# Mutating a nanobody against a RelE/ParE family toxin

The surface this nanobody covers is mostly helical, with a short stretch of strand alongside, and it mixes hydrophobic side chains with glutamates and other polar groups. It belongs to a RelE/ParE family toxin from a type II toxin-antitoxin system of Pseudomonadota. All structures and outcomes here are model predictions, untested by experiment.

Target sequence: MQKINWSLEALNDFEDYVDWYLKYADEVVALRFIQSIESALKYILLNQHASRMVSEIPELREYIVYDFPFLISYWIKNQDEIIITSFLHQKMKK

Starting nanobody: QVQLVESGGGLVQPGRSLRLSCAASGYILRLYTVAWYRQAPGKQRELVASIDTLGTTDYADSVKGRFTISRDNGKNTVYLQMNSLKPEDTAVYYCNVTLYNYWGQGTQVTVSS

Predicted structure:
């Protein structure tokens, strides 16, 4: 079965944004955010090569989250495993 | 620091029931899809049951009709009610928040005469 793993940095960033939405918005917005990321990860698992390439390395992809201003970068380690390498707010992209 | 703690395992006779609990600190469990997995000696870890943020549940075929996953949002806890236990249910049981690849120590369930 295909699995998604998070780098420590990406996981910490994601959790920080969950906390941010809980603090500065509410639980309804935080829930929508988490649901949007769950949906994005399902899409990534089903469509590993559909997202845009980040560089010359074809296994490195970037997914633009539909309902929230985030970018998910991931590495296709093998057909059964995806590594989330970064989780960035679009305004912090460089 | 976020922690998931499983409890409720033990040694029981076939046909009996156990209720496992998954409690969290640092997480609001109702915001996440939560799942129970189990791993028997010499076997791969397998999904047993899941409950999503809408309350929709899913079960492995081997436990359908016998196990029920539920959550108590007031206690920030997810439960696995295991009825009609069989020797083949013997395993270490783990809870997991589906978005994270984080595993606790698990709780041992042994079904034996």
């Amino acid at each position: 079965m295909q699995k998604i793993n998070w780098s420590l940095e990406a996981l910490n960033d994601f959790e920080d944004y969950v906390d941010w939405y809980l603090k500065y918005a509410d639980e309804v917005v935080a829930l929508r955010f988490i649901q949007s990321i769950e949906s994005a990860l399902k899409y990534i698992l089903l469509n590993q090569h559909a997202s845009r390439m980040v560089s010359e390395i074809p296994e490195l992809r970037e997914y633009i989250v539909y309902d929230f201003p985030f970018l998910i970068s991931y590495w296709i380690k093998n057909q059964d495993e995806i590594i989330i390498t970064s989780f960035l707010h679009q305004k912090m992209k460089k | 620091q976020v922690q998931l703690v499983e409890s409720g395992g033990g040694l029981v006779q076939p046909g009996r029931s156990l209720r496992l609990s998954c409690a969290a600190s640092g997480y609001i469990l109702r915001l996440y899809t939560v799942a129970w997995y189990r791993q028997a000696p010499g076997k791969q870890r397998e999904l047993v049951a899941s409950i999503d943020t809408l309350g929709t549940t899913d079960y492995a075929d081997s436990v359908k009709g016998r196990f029920t996953i539920s959550r108590d949002n007031g206690k920030n806890t997810v439960y696995l009610q295991m009825n009609s236990l069989k020797p083949e249910d013997t395993a270490v049981y783990y809870c997991n928040v589906t978005l994270y690849n984080y595993w606790g120590q698990g709780t041992q369930v042994t079904v034996s005469s």

Residues are numbered sequentially along each chain, not by an antibody scheme. The binder's CDR1 loop lies against the helices, CDR2 sits by target Leu31 and Gln35, and CDR3 reaches from target Phe14 to the strand at Asn5 and Trp6. Each variant is built on and compared with the working design, the best sequence so far.

## L99G

Binder Leu99 in CDR3 rests against target Phe14, Glu38 and Leu41, and its backbone hydrogen-bonds to Trp6. With L99G, predicted binding suffers greatly. The model cannot place the variant reliably. Glycine removes the hydrophobic side chain and loosens the backbone, and either could be responsible.

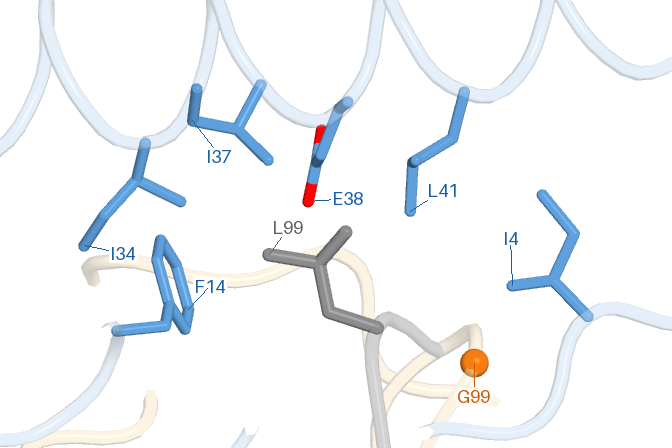
L99G laid onto the earlier design's pose, with the old side chain gray, the new residue orange and target residues, including Phe14, Glu38 and Leu41, blue. Dashes in these pictures mark polar contacts in a single prediction; the description keeps to bonds found in a majority of the models.

## L31G

Binder Leu31 in CDR1 touches Ile34 and the target's own Leu31. Computationally, the L31G variant binds less well than the working design. No dependable binding geometry emerges, probably because glycine leaves this hydrophobic patch uncovered.

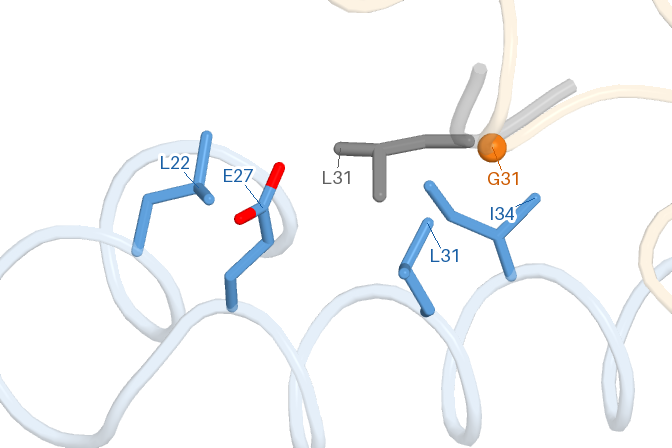
L31G beside target Leu22, Glu27, Leu31 and Ile34.

## T33N

Binder Thr33 in CDR1 hydrogen-bonds to target Glu38 through both backbone and side chain. The model classes T33N as affinity-neutral, so threonine stays. Asn33 only grazes Glu38, and binder Tyr27 loses its bond to target Glu15, while binder Leu99 gains contact with Trp6. Either the lost bonds contribute little or the new packing offsets them.

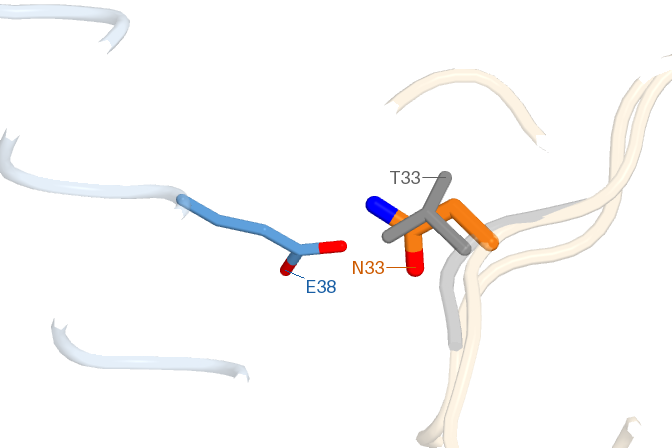
T33N beside target Glu38.

## T53S

Binder Thr53 in CDR2 leans on target Leu31 and hydrogen-bonds to Gln35. Given T53S, the model expects improved binding, and this variant becomes the working design. Ser53 keeps the bond to Gln35 but gives up the Leu31 contact, and the bond from binder Tyr27 to Glu15 also disappears. These losses do not explain the gain, though removing threonine's methyl group may ease a tight fit against the helix.

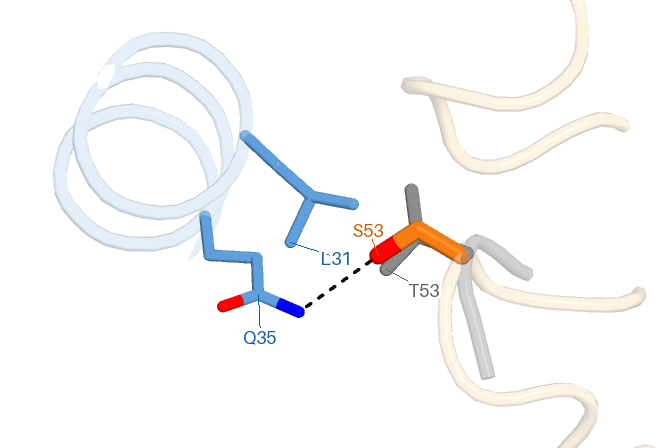
T53S with target Leu31 and Gln35.

## L54Y

Binder Leu54 in CDR2 only brushes target Gln35. With L54Y, predicted binding is essentially unaffected, and leucine is retained. Tyr54 lies against Gln35 and hydrogen-bonds to it. Such a bond may merely replace one that Gln35 would make with water, so added contacts need not bring a benefit.

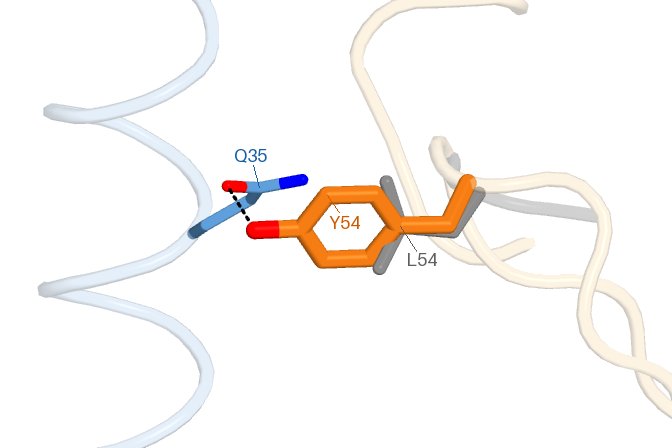
L54Y next to target Gln35.

## S53R

S53R replaces the binder serine that hydrogen-bonds to target Gln35 with a long, positively charged residue. Computationally, this variant binds far less well than the working design. Its position on the target is uncertain, plausibly because arginine needs more room than the site offers.

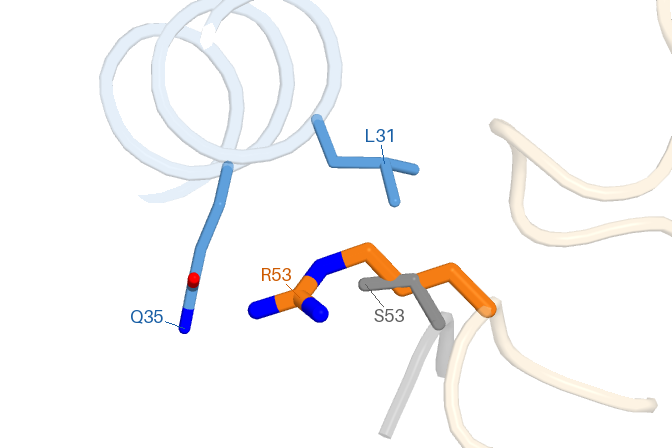
S53R with target Leu31 and Gln35.

## Y32W

Binder Tyr32 in CDR1 sits against target Ile34. The model classes Y32W as strongly affinity-reducing. It finds no convincing arrangement for the complex. Tryptophan is still aromatic, but its larger ring system may not fit where tyrosine does.

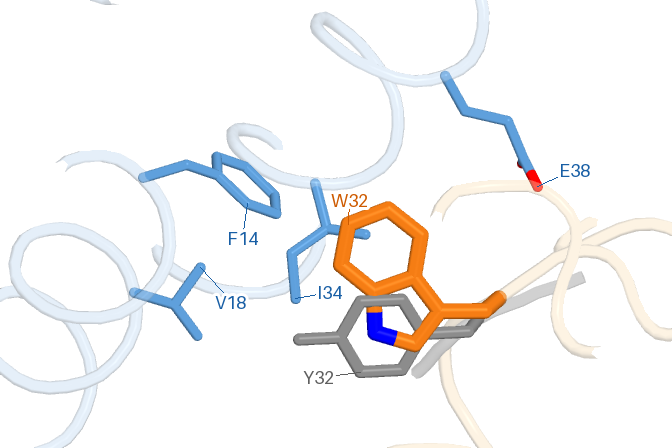
Y32W among target Phe14, Val18, Ile34 and Glu38.

## S53E

Binder Ser53, the partner of target Gln35, now becomes a negatively charged glutamate. Given S53E, the model expects greatly diminished binding. No trustworthy structure results. Repulsion from nearby target Glu38 could contribute, but arginine's similar result makes size the simpler explanation.

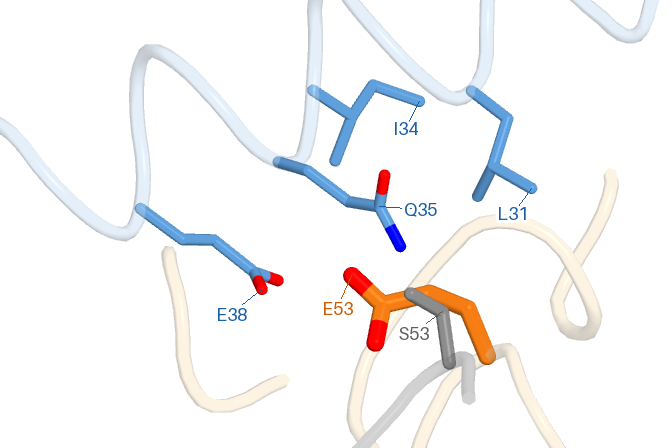
S53E near target Leu31, Ile34, Gln35 and Glu38.

## S53F

S53F exchanges the binder hydroxyl that bonds to target Gln35 for an uncharged aromatic ring. Here predicted binding suffers severely. The model does not settle on a docking geometry. Although target Leu31 offers a hydrophobic neighbor, the ring probably cannot fit beside it.

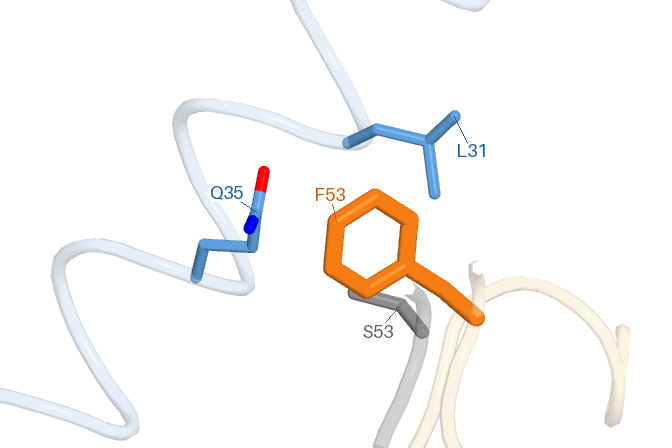
S53F with target Leu31 and Gln35.

## Y100V

Binder Tyr100 in CDR3 contacts target Leu11, Phe14 and Glu15. Computationally, the Y100V variant binds far better than the working design, and the mutation is carried forward with T53S. Val100 keeps the hydrophobic partners Leu11 and Phe14 and leaves Glu15. Binder Tyr27 now lies against Glu15 and regains its hydrogen bond there, while binder Tyr32 reaches Phe14. The compact valine may let CDR1 settle closer, so that much of the benefit arises in another loop.

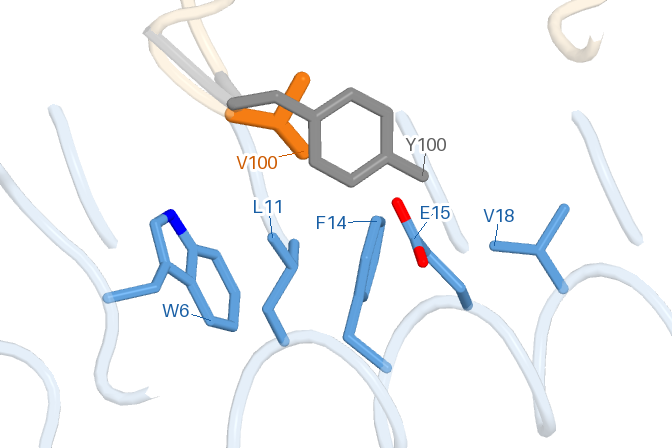
Y100V among target Trp6, Leu11, Phe14, Glu15 and Val18.

## N101I

Binder Asn101 in CDR3 hydrogen-bonds to Asn5 on the target's strand. The model classes N101I as affinity-reducing. Ile101 touches target Ile4 instead, and this nonpolar contact apparently does not repay the lost bond.

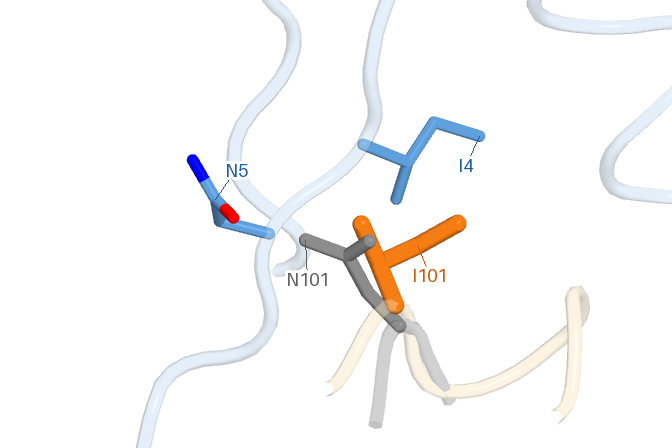
N101I beside target Ile4 and Asn5.

## Y27H

Binder Tyr27 in CDR1 both rests on target Glu15 and hydrogen-bonds to it. Given Y27H, the model expects diminished binding. His27 hardly reaches Glu15. Histidine can donate a hydrogen bond, but it is probably too short to do so here.

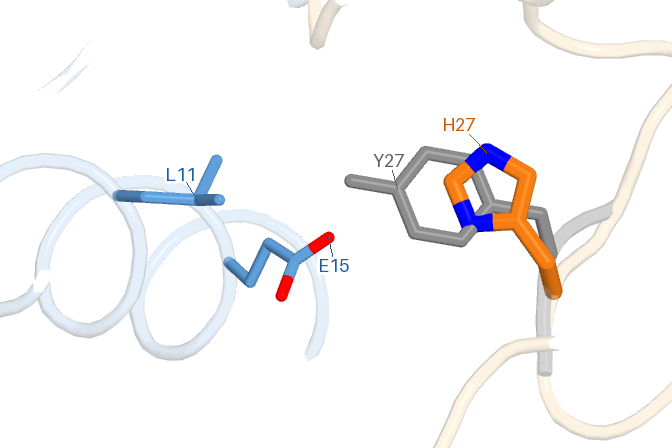
Y27H near target Leu11 and Glu15.

## Y27K

Y27K puts a positive charge in place of the same binder tyrosine, opposite target Glu15. With this mutation, predicted binding suffers. Lys27 makes only glancing contact with target Glu15 and Asp19, and binder Tyr32 loses touch with Phe14. A flexible chain of complementary charge seems a poor substitute for a ring that holds its hydroxyl in position.

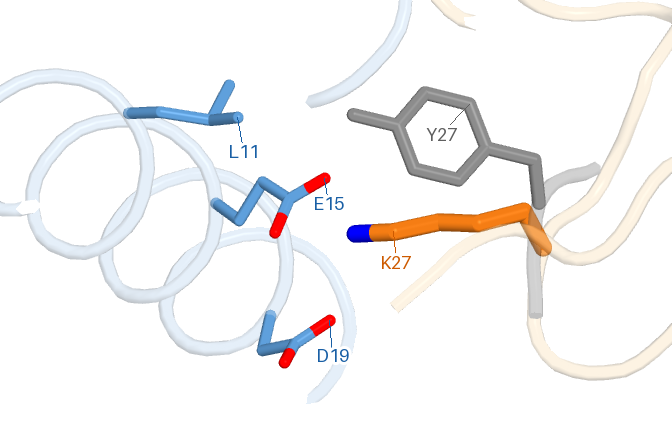
Y27K near target Leu11, Glu15 and Asp19.

## Y102N

In the working design, binder Tyr102 in CDR3 lies against target Leu11 and hydrogen-bonds to Glu15. Computationally, the Y102N variant binds less favorably. Asn102 has no consistent contact with the target, and binder Tyr27 and Tyr32 lose their packing against Glu15 and Phe14, respectively. Tyr102 may therefore help to seat CDR1 as well.

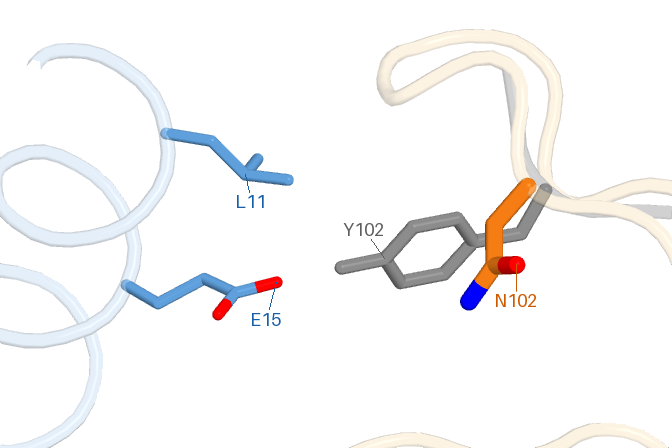
Y102N beside target Leu11 and Glu15.

## L31V

Binder Leu31 now spans target Glu27, Leu31 and Ile34. The model classes L31V as strongly affinity-reducing. Val31 retains the hydrophobic partners but misses Glu27, and binder Tyr27 no longer rests on Glu15. Together with L31G, this suggests that the position needs leucine's reach as well as its nonpolar character.

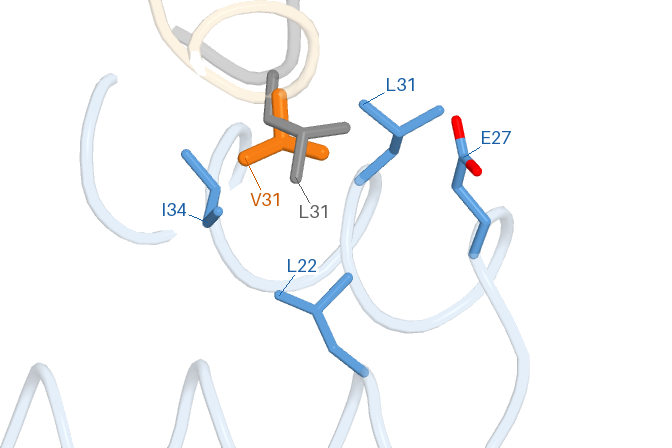
L31V with target Leu22, Glu27, Leu31 and Ile34.

## S53I

Binder Ser53, still bonded to target Gln35, changes to a branched hydrophobic residue. Given S53I, the model expects sharply diminished binding. Ile53 touches target Leu31 and Gln35 without the hydrogen bond, and binder Thr33 loses its backbone bond to Glu38. The added bulk may push the binder away from the helix, an inference consistent with every substitution at this position.

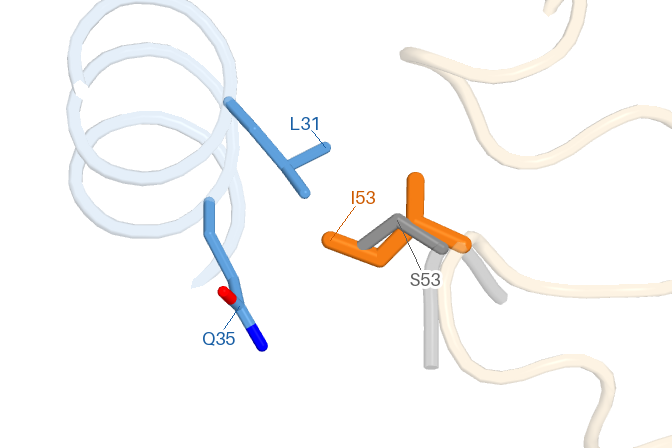
S53I with target Leu31 and Gln35.

## L99V

Binder Leu99 now contacts target Trp6, Phe14, Ile37, Glu38 and Leu41. With L99V, predicted binding is about the same, so leucine stays. Val99 preserves the backbone bond to Trp6 and still meets Phe14, Ile37 and Glu38, while binder Ser53 picks up target Leu31. Unlike glycine, valine apparently fills enough of this hydrophobic site.

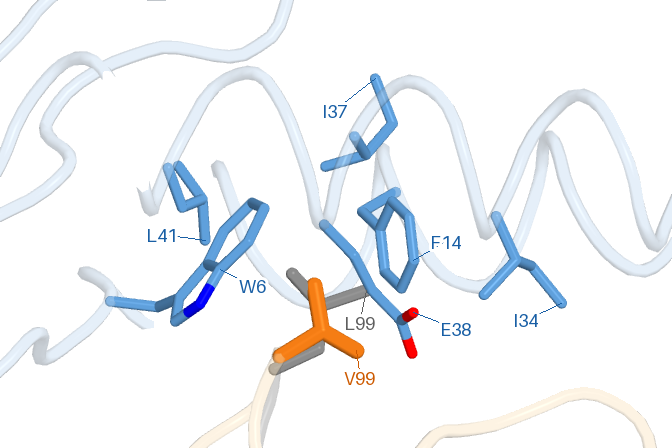
L99V among target Trp6, Phe14, Ile37, Glu38 and Leu41.

## Y32Q

Binder Tyr32 lies against target Phe14 and Ile34. Computationally, the Y32Q variant binds much more weakly than the working design. Gln32 only skims Phe14, Ile34 and Glu38. Binder Val100 loses contact with Phe14 and binder Tyr102 loses its bond to Glu15, although binder Leu54 gains contact with Gln35. Removing the ring seems to unsettle CDR3 too.

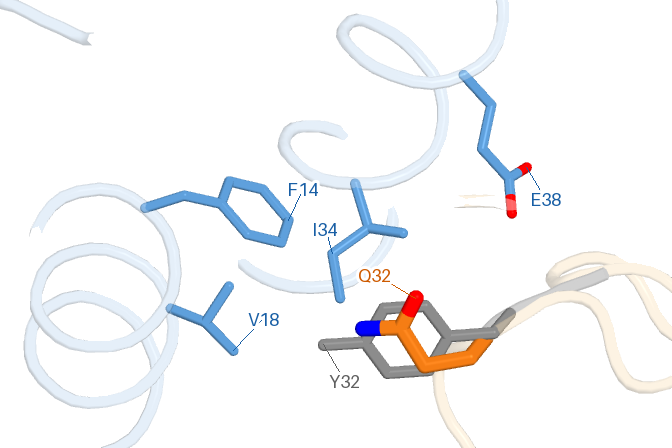
Y32Q among target Phe14, Val18, Ile34 and Glu38.

## Y32N

Y32N places a shorter amide where the binder's ring meets target Phe14 and Ile34. The model classes this mutation as strongly affinity-reducing. It yields no reliable complex. With tryptophan and glutamine also disfavored, the site probably calls for a ring of about tyrosine's size.

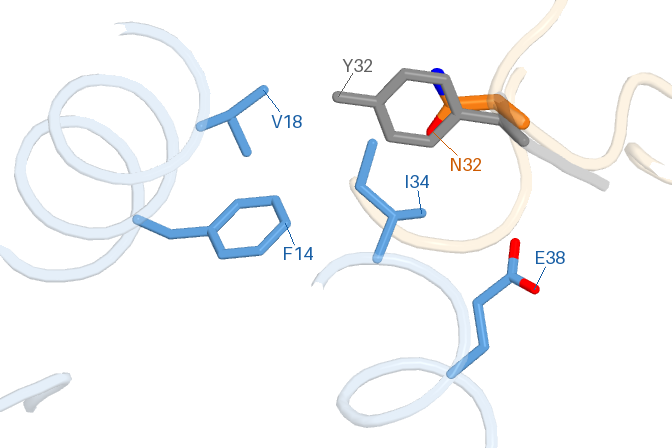
Y32N among target Phe14, Val18, Ile34 and Glu38.

## The design with T53S and Y100V

The best design overall carries T53S and Y100V. It is predicted to bind far better than the starting nanobody, and the model is moderately confident of its interface.

Final sequence: QVQLVESGGGLVQPGRSLRLSCAASGYILRLYTVAWYRQAPGKQRELVASIDSLGTTDYADSVKGRFTISRDNGKNTVYLQMNSLKPEDTAVYYCNVTLVNYWGQGTQVTVSS

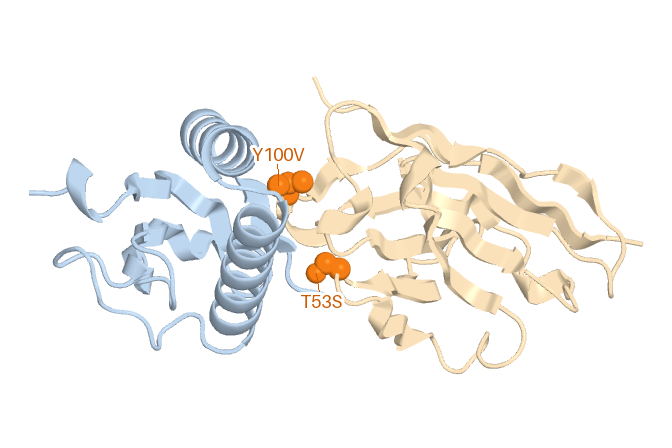
The whole final complex, with the target pale blue, the binder pale orange and the side chains changed by T53S and Y100V as orange spheres.

## What this target wants from a binder

The predictions favor closely fitted nonpolar surfaces over target Leu11, Phe14, Leu31, Ile34 and Ile37. On the binder, that means leucine at 31, tyrosine at 32, leucine or valine at 99, and compact valine in preference to tyrosine at 100.

Around this core, they favor polar groups with suitable reach: binder Tyr27 and Tyr102 for target Glu15, binder Asn101 for Asn5, and a small serine at binder position 53 for Gln35. Binder Arg30 forms a modelled salt bridge with target Glu27, though no variant tests its worth. Binder positions 33 and 54 tolerate the substitutions tried, without gain.

The predictions argue against bulk at binder position 53 whatever its charge, glycine at 99, shorter side chains at 31, and a larger ring or an amide at 32. They also disfavor trading away the hydrogen-bonding side chains at 27, 101 and 102.